Designing a minibinder against a CBS domain protein from Propionibacteriales

Target sequence: MTLVREVMTAGPIGLPEDATLTDAAREMRSKNVGALFTFSDTGVRGMVTDRDIVVRGLAEGADPDTTPVQDVASESLVTVQASSSTDEAARLMQEQGVRRLPVVDGDEVVGLVSLEDLAAR

Starting binder, 90 residues: SSRKTEKMEEFRVGNVLVEVWKLKDGRFLVQAIGSDDLIDKVYEVLKEVREKHGIKSKINAYPGPATTYFAAFENEKQVDELIEKLKALA

Folding the sequences together gives this model.
Amino acid sequence: MTLVREVMTAGPIGLPEDATLTDAAREMRSKNVGALFTFSDTGVRGMVTDRDIVVRGLAEGADPDTTPVQDVASESLVTVQASSSTDEAARLMQEQGVRRLPVVDGDEVVGLVSLEDLAAR
Amino acid sequence: SSRKTEKMEEFRVGNVLVEVWKLKDGRFLVQAIGSDDLIDKVYEVLKEVREKHGIKSKINAYPGPATTYFAAFENEKQVDELIEKLKALA
């Protein structure tokens, strides 16, 4: 049995909630990820994906150099426990229609798992 | 390698990745990602500088295969001091 923590991208890779859509795109390229956590000074606030930037940002005419990433981010997150099996994570992704899940340990965000991470096991 | 933009500077201390983000309100958010003893030393420097300057917010910690810390700083002087101390660890 393979655990999510064994295949996930560790840590809440992300950027501040007031960074721009362009900042987010650059971070996604630099870190080779399709999703980023957004932070306030009290911790993780939400998550933004490359699809959010395109569909909820650019498609709506947002200026990527001035629009805060939090404007297109999601704050209500479906998560998976780091101790869950990869089979459970895959099932949850299918049920929720998502390709990525925040990974938590209890209530703390500890990483991100993607369909690609699950396939690499 | 290091990376710098108008709002952000990124550098390494050994294998620990440090990012310093300038926020719109003039404060700074520092992220450090790493493992092993060096990330623990980075944490202690974050704590030391923040305590010296009376910063009341907490250091947010996210454990895992690599540990991530996030910490707010109030101004550039505090960040410059932090960066100097962090670079001295390597």

The site on the target combined a nonpolar patch, around P12, L15, P16 and F39, with a charged helical face carrying D23, E27 and K31. Nearby lay a loop containing D41 and a strand running from E108 to V110. The starting binder laid its sheet across this surface: W21, L29, Y62 and F70 supplied packing, while R3, K7, E10, E19 and R27 formed salt bridges. All structures and outcomes here came from computation, and none was measured.

Each step made one or more replacements in the best binder so far, the current lead.

1. F to Y at position 70 scored level with the starting design, which stayed the lead. The ring still rested on target P12 and F39, and its new hydroxyl allowed a hydrogen bond to the P12 backbone. Binder K7 and E10 lost salt bridges, however, perhaps cancelling the gain.

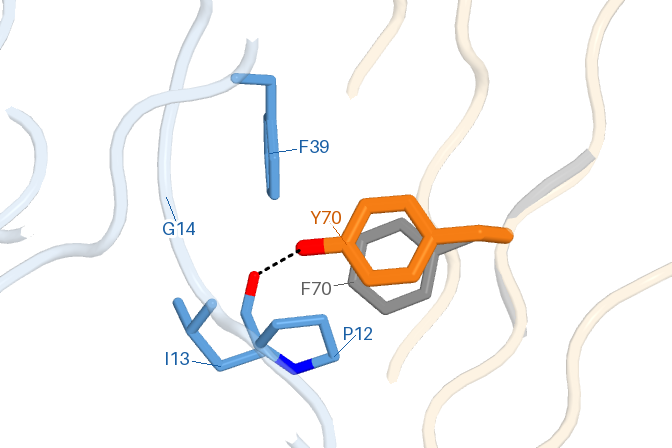
F to Y at position 70 beside target P12, G14 and F39, with the old binder overlaid on the new pose, the old side chain gray, the new one orange and target residues blue. Only one of the repeated predictions is pictured each time, with dashes for its possible hydrogen bonds; the text goes by what most predictions agree on, which may be fewer bonds.

2. A to V at position 66 had a positive predicted effect and was carried forward. In this binder loop, alanine had only grazed target A10, whereas valine packed against it. The larger nonpolar group probably filled the gap better, although binder P65 lost contact with target M8 and A10.

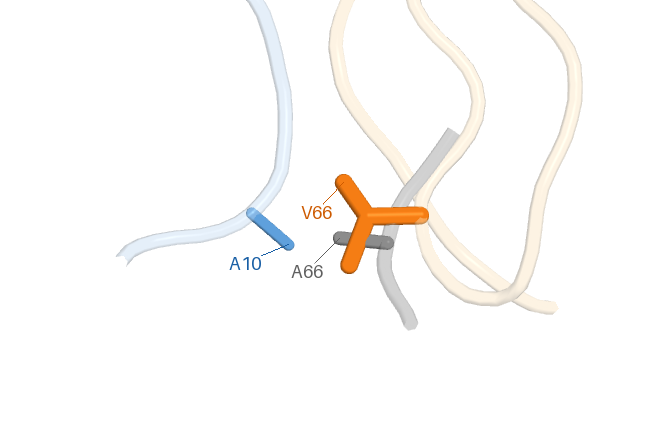
A to V at position 66, with target A10.

3. P to R at position 63 made no real difference to the prediction and was not kept. Proline had brushed target E108. Arginine could in principle pair with that acid, but it found no lasting partner.

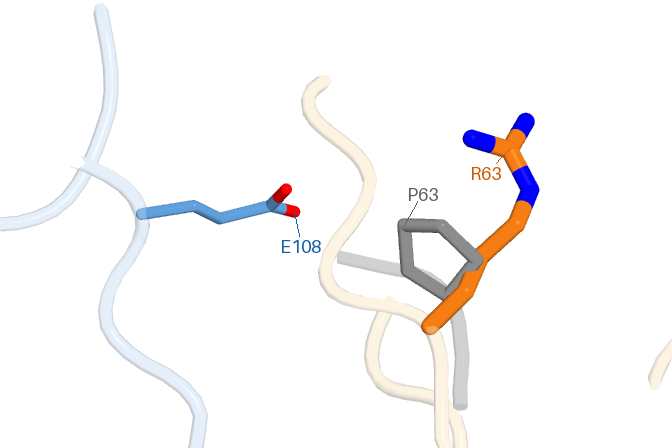
P to R at position 63, with target E108.

4. E to R at position 10, W to L at position 21 and Y to N at position 62 together scored far below the current lead. No reliable pose emerged. Previously, E10 had paired with target K31, W21 had covered target L15, P16, D23 and E27, and Y62 had touched target P12 and V44. The charge reversal or either lost ring could have been responsible.

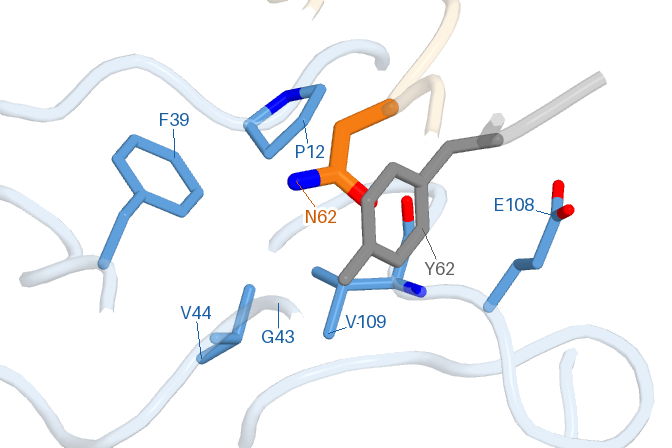
Y to N at position 62, with target P12, V44 and E108.

5. With Y to D at position 62, the design was expected to be a weaker binder. Tyrosine had packed against target P12 and V44 and hydrogen bonded to the V44 backbone; aspartate touched target V110 instead. Binder W21 and L29 also lost some packing, suggesting that in this setting the new contact did not repay the losses.

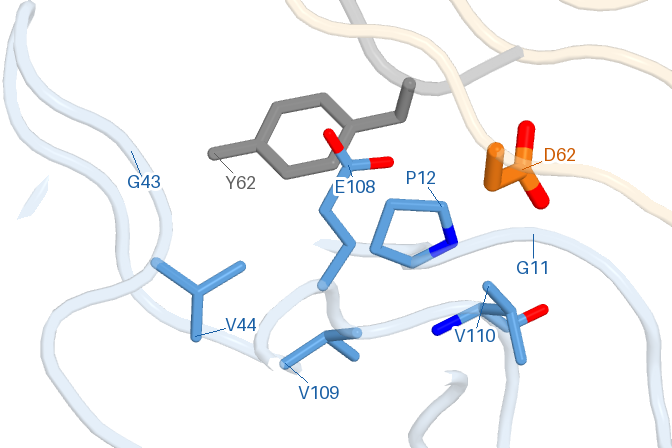
Y to D at position 62, with target P12, V44 and V110.

6. For L to V at position 17, E to K at position 19 and N to D at position 60, the predicted effect was strongly negative. The model could not place the binder with confidence. L17 had scarcely reached target K31, but E19 had formed a salt bridge with it, and N60 had bonded to the backbone of target D41. Lysine near lysine and acid near acid were both plausible liabilities.

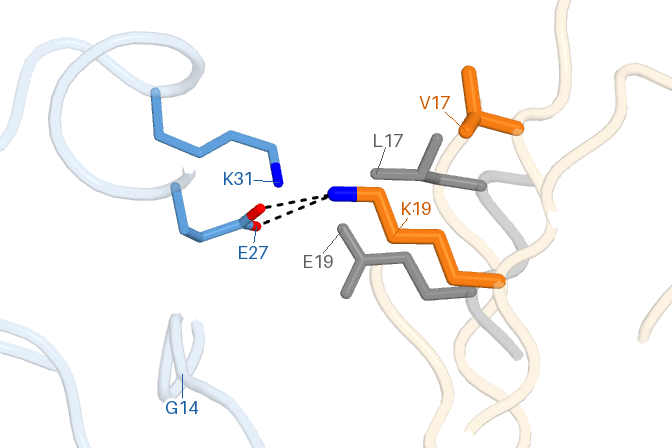
E to K at position 19 and L to V at position 17, with target E27 and K31.

7. R to W at position 3, W to H at position 21 and P to Y at position 63 scored far below the lead, leaving the pose uncertain. R3 had engaged target E27 and S30, while P63 had made little contact. Tryptophan lacks arginine's charge, and histidine offers less surface to target L15 and P16, but these effects could not be separated.

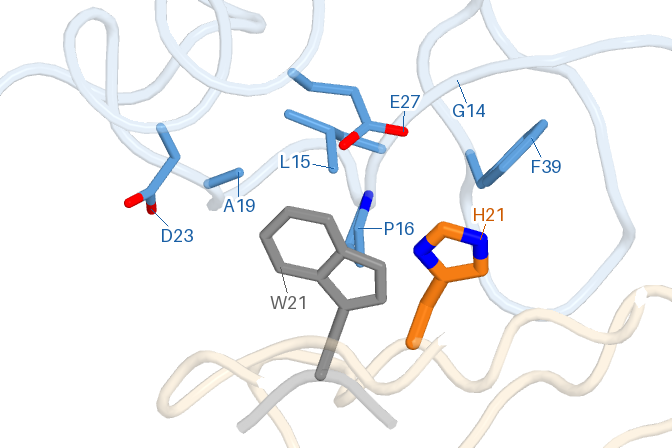
W to H at position 21, with target L15, P16, D23 and E27.

8. F to Y at position 70, now alongside V66, had a negative predicted effect. Tyrosine kept the packing on target P12 and F39 and added hydrogen bonds to the backbone of target P12 and I13. Yet the binder shifted, separating its R3 from target S30 and its E10 from target K31. The local gain seemed to come at a cost across the interface.

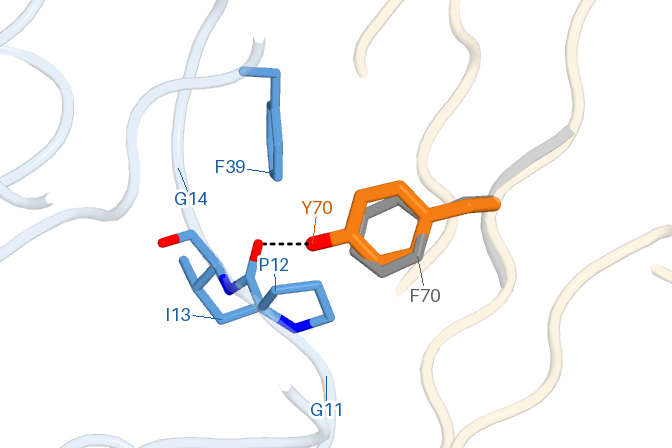
F to Y at position 70, with the old binder overlaid on the new pose, near target P12, I13 and F39.

9. R to K at position 3, N to K at position 15 and R to K at position 27 gave what was expected to be a weaker binder. The pose moved, and none of these lysines held a contact. N15 had held none either, but R3 had paired with target E27, and R27 with target D41. Arginine's longer reach and broader hydrogen bonding may have mattered beyond its charge.

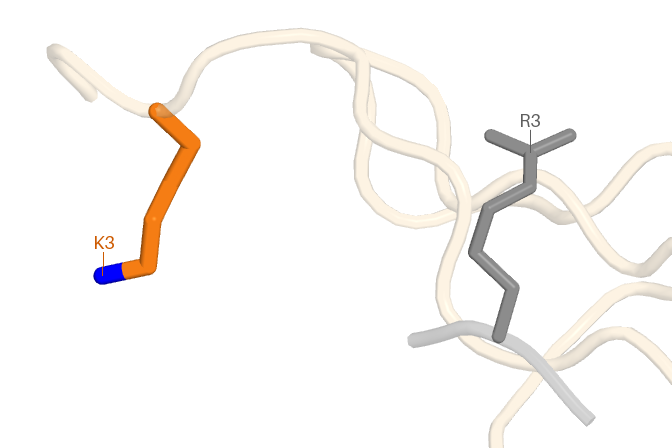
R to K at position 3, with the old binder overlaid on the new pose and no target residue near enough to draw.

10. Y to F at position 43 was predicted to be neutral, and the lead stayed unchanged. Neither ring, on the binder's first helix, made lasting contact with the target.

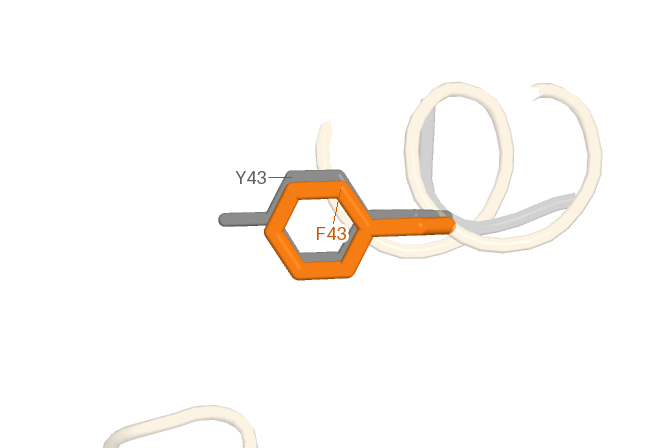
Y to F at position 43, with no target residue near enough to draw.

11. Q to T at position 31, N to T at position 60 and P to H at position 63 scored above the current lead and were all retained. T31 packed against target F39, which glutamine had only skimmed. At position 60, the hydrogen bond moved from the backbone of target D41 to that of T42. H63 made a backbone hydrogen bond with target E108, perhaps helped by removing proline's constraints. Any of these could have contributed.

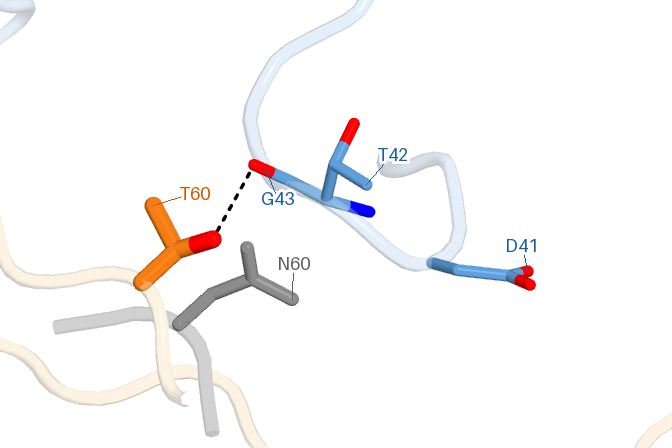
N to T at position 60, with target D41, T42 and G43.

12. With M to D at position 8, R to D at position 27 and G to Q at position 64, the design was expected to be a much weaker binder. It had no dependable pose. M8 had lain just within reach of target E27, and G64 of target V110, while R27 had paired with target D41. Both new aspartates risked repulsion from target acids, and glutamine might have crowded the loop.

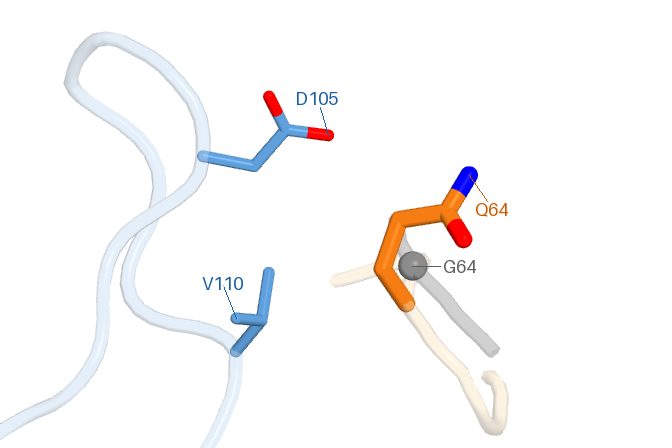
G to Q at position 64, with target D105 and V110.

13. The predicted effect of E to R at position 10, L to I at position 17 and L to Q at position 29 was sharply negative. Q29 kept leucine's contact with target F39 and added a bond to the backbone of target S40, while I17 held no contact. The salt bridge from position 10 to target K31 vanished, and binder R3 let go of target E27 and S30. Disruption along this helical face was a plausible cause.

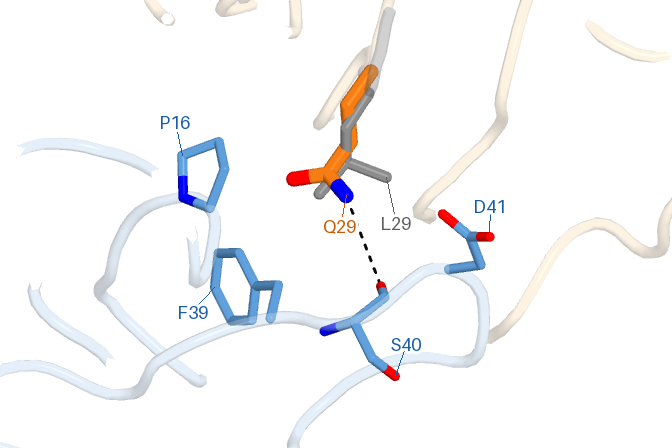
L to Q at position 29, with target P16, F39 and S40.

14. R to K at position 27, V to M at position 66 and T to I at position 68 scored far below the lead. No trustworthy pose was found. The original residues had met target D41, A10 and P12, respectively. Bulkier groups may have crowded the target loop, or lysine may have failed to hold the salt bridge.

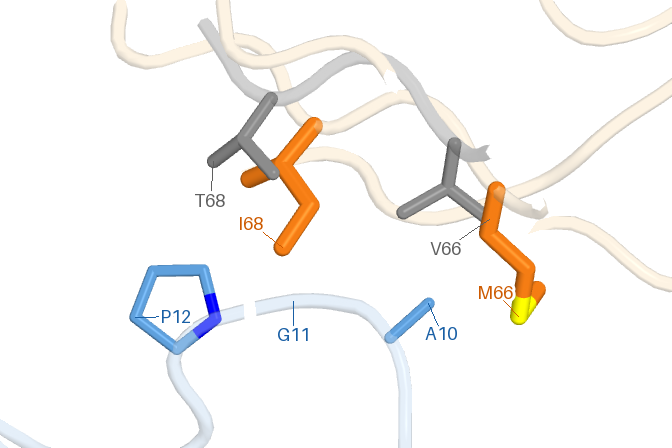
T to I at position 68 and V to M at position 66, with target A10, G11 and P12.

15. Y to I at position 62 was expected to give a stronger binder and became the current lead. Tyrosine had touched target G43, V44, E108 and V109 and bonded to the V44 backbone. Isoleucine packed only on E108, and binder F70 lost contact with target P12. The contacts did not explain the improvement.

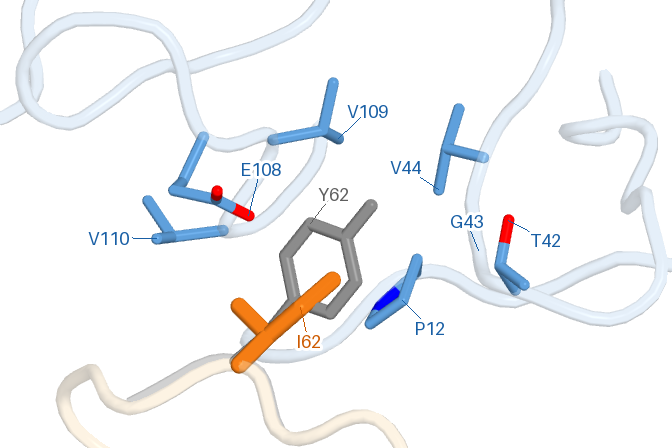
Y to I at position 62, with target G43, V44, E108 and V109.

16. T to Q at position 31, I to D at position 62 and F to Y at position 70 scored above the current lead and were kept. The restored Q31 stayed against target F39 and bonded to the backbone of target P12. D62 added packing and a backbone bond at target V109, despite the like charge of target E108. Y70 extended its packing from target F39 and G43 to D41. Neither D62 nor Y70 had helped alone in earlier leads, so their value probably depended on their neighbours.

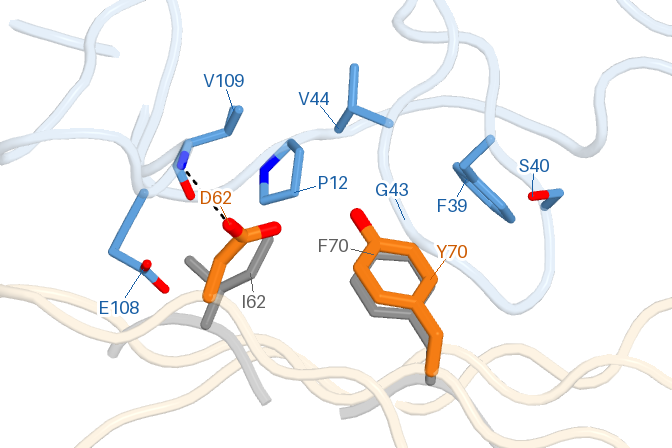
F to Y at position 70 and I to D at position 62, with target F39, G43, E108 and V109.

That design was the best overall, scoring far above the start with a confidently predicted interface. It carried T60, D62, H63, V66 and Y70.

Final sequence: SSRKTEKMEEFRVGNVLVEVWKLKDGRFLVQAIGSDDLIDKVYEVLKEVREKHGIKSKITADHGPVTTYYAAFENEKQVDELIEKLKALA

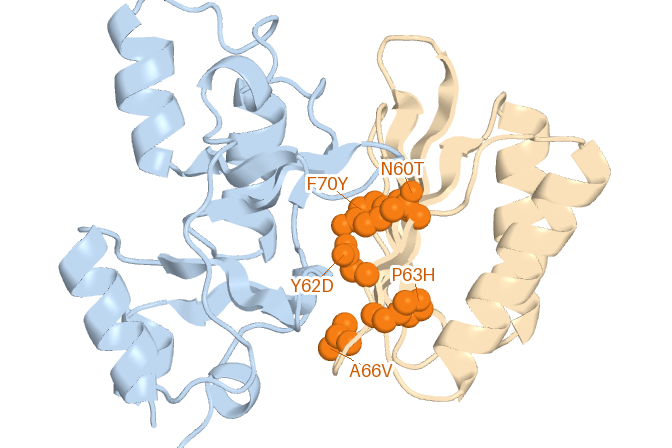
The final complex, with the target pale blue, the binder pale orange and side chains that differ from the start as orange spheres.

For this target, the predictions favored a packed centre: binder W21 over target L15 and P16, with binder L29 and an aromatic ring at position 70 against target F39. Around it, they favored binder arginines at positions 3 and 27 facing target E27 and D41, and glutamates at 10 and 19 facing target K31. Support for these positions came mostly from persistent contacts and grouped replacements.

The predictions also favored valine at binder position 66 against target A10, a gain shown in isolation, and a combination of Q31, T60, D62 and H63 that made backbone hydrogen bonds with the target. Position 62 did not need a ring, though aspartate's success there depended on context. The changes to avoid, judging from the low-scoring combinations, were reversing the paired charges, swapping the interface arginines for lysine, shrinking W21, and enlarging V66 and T68.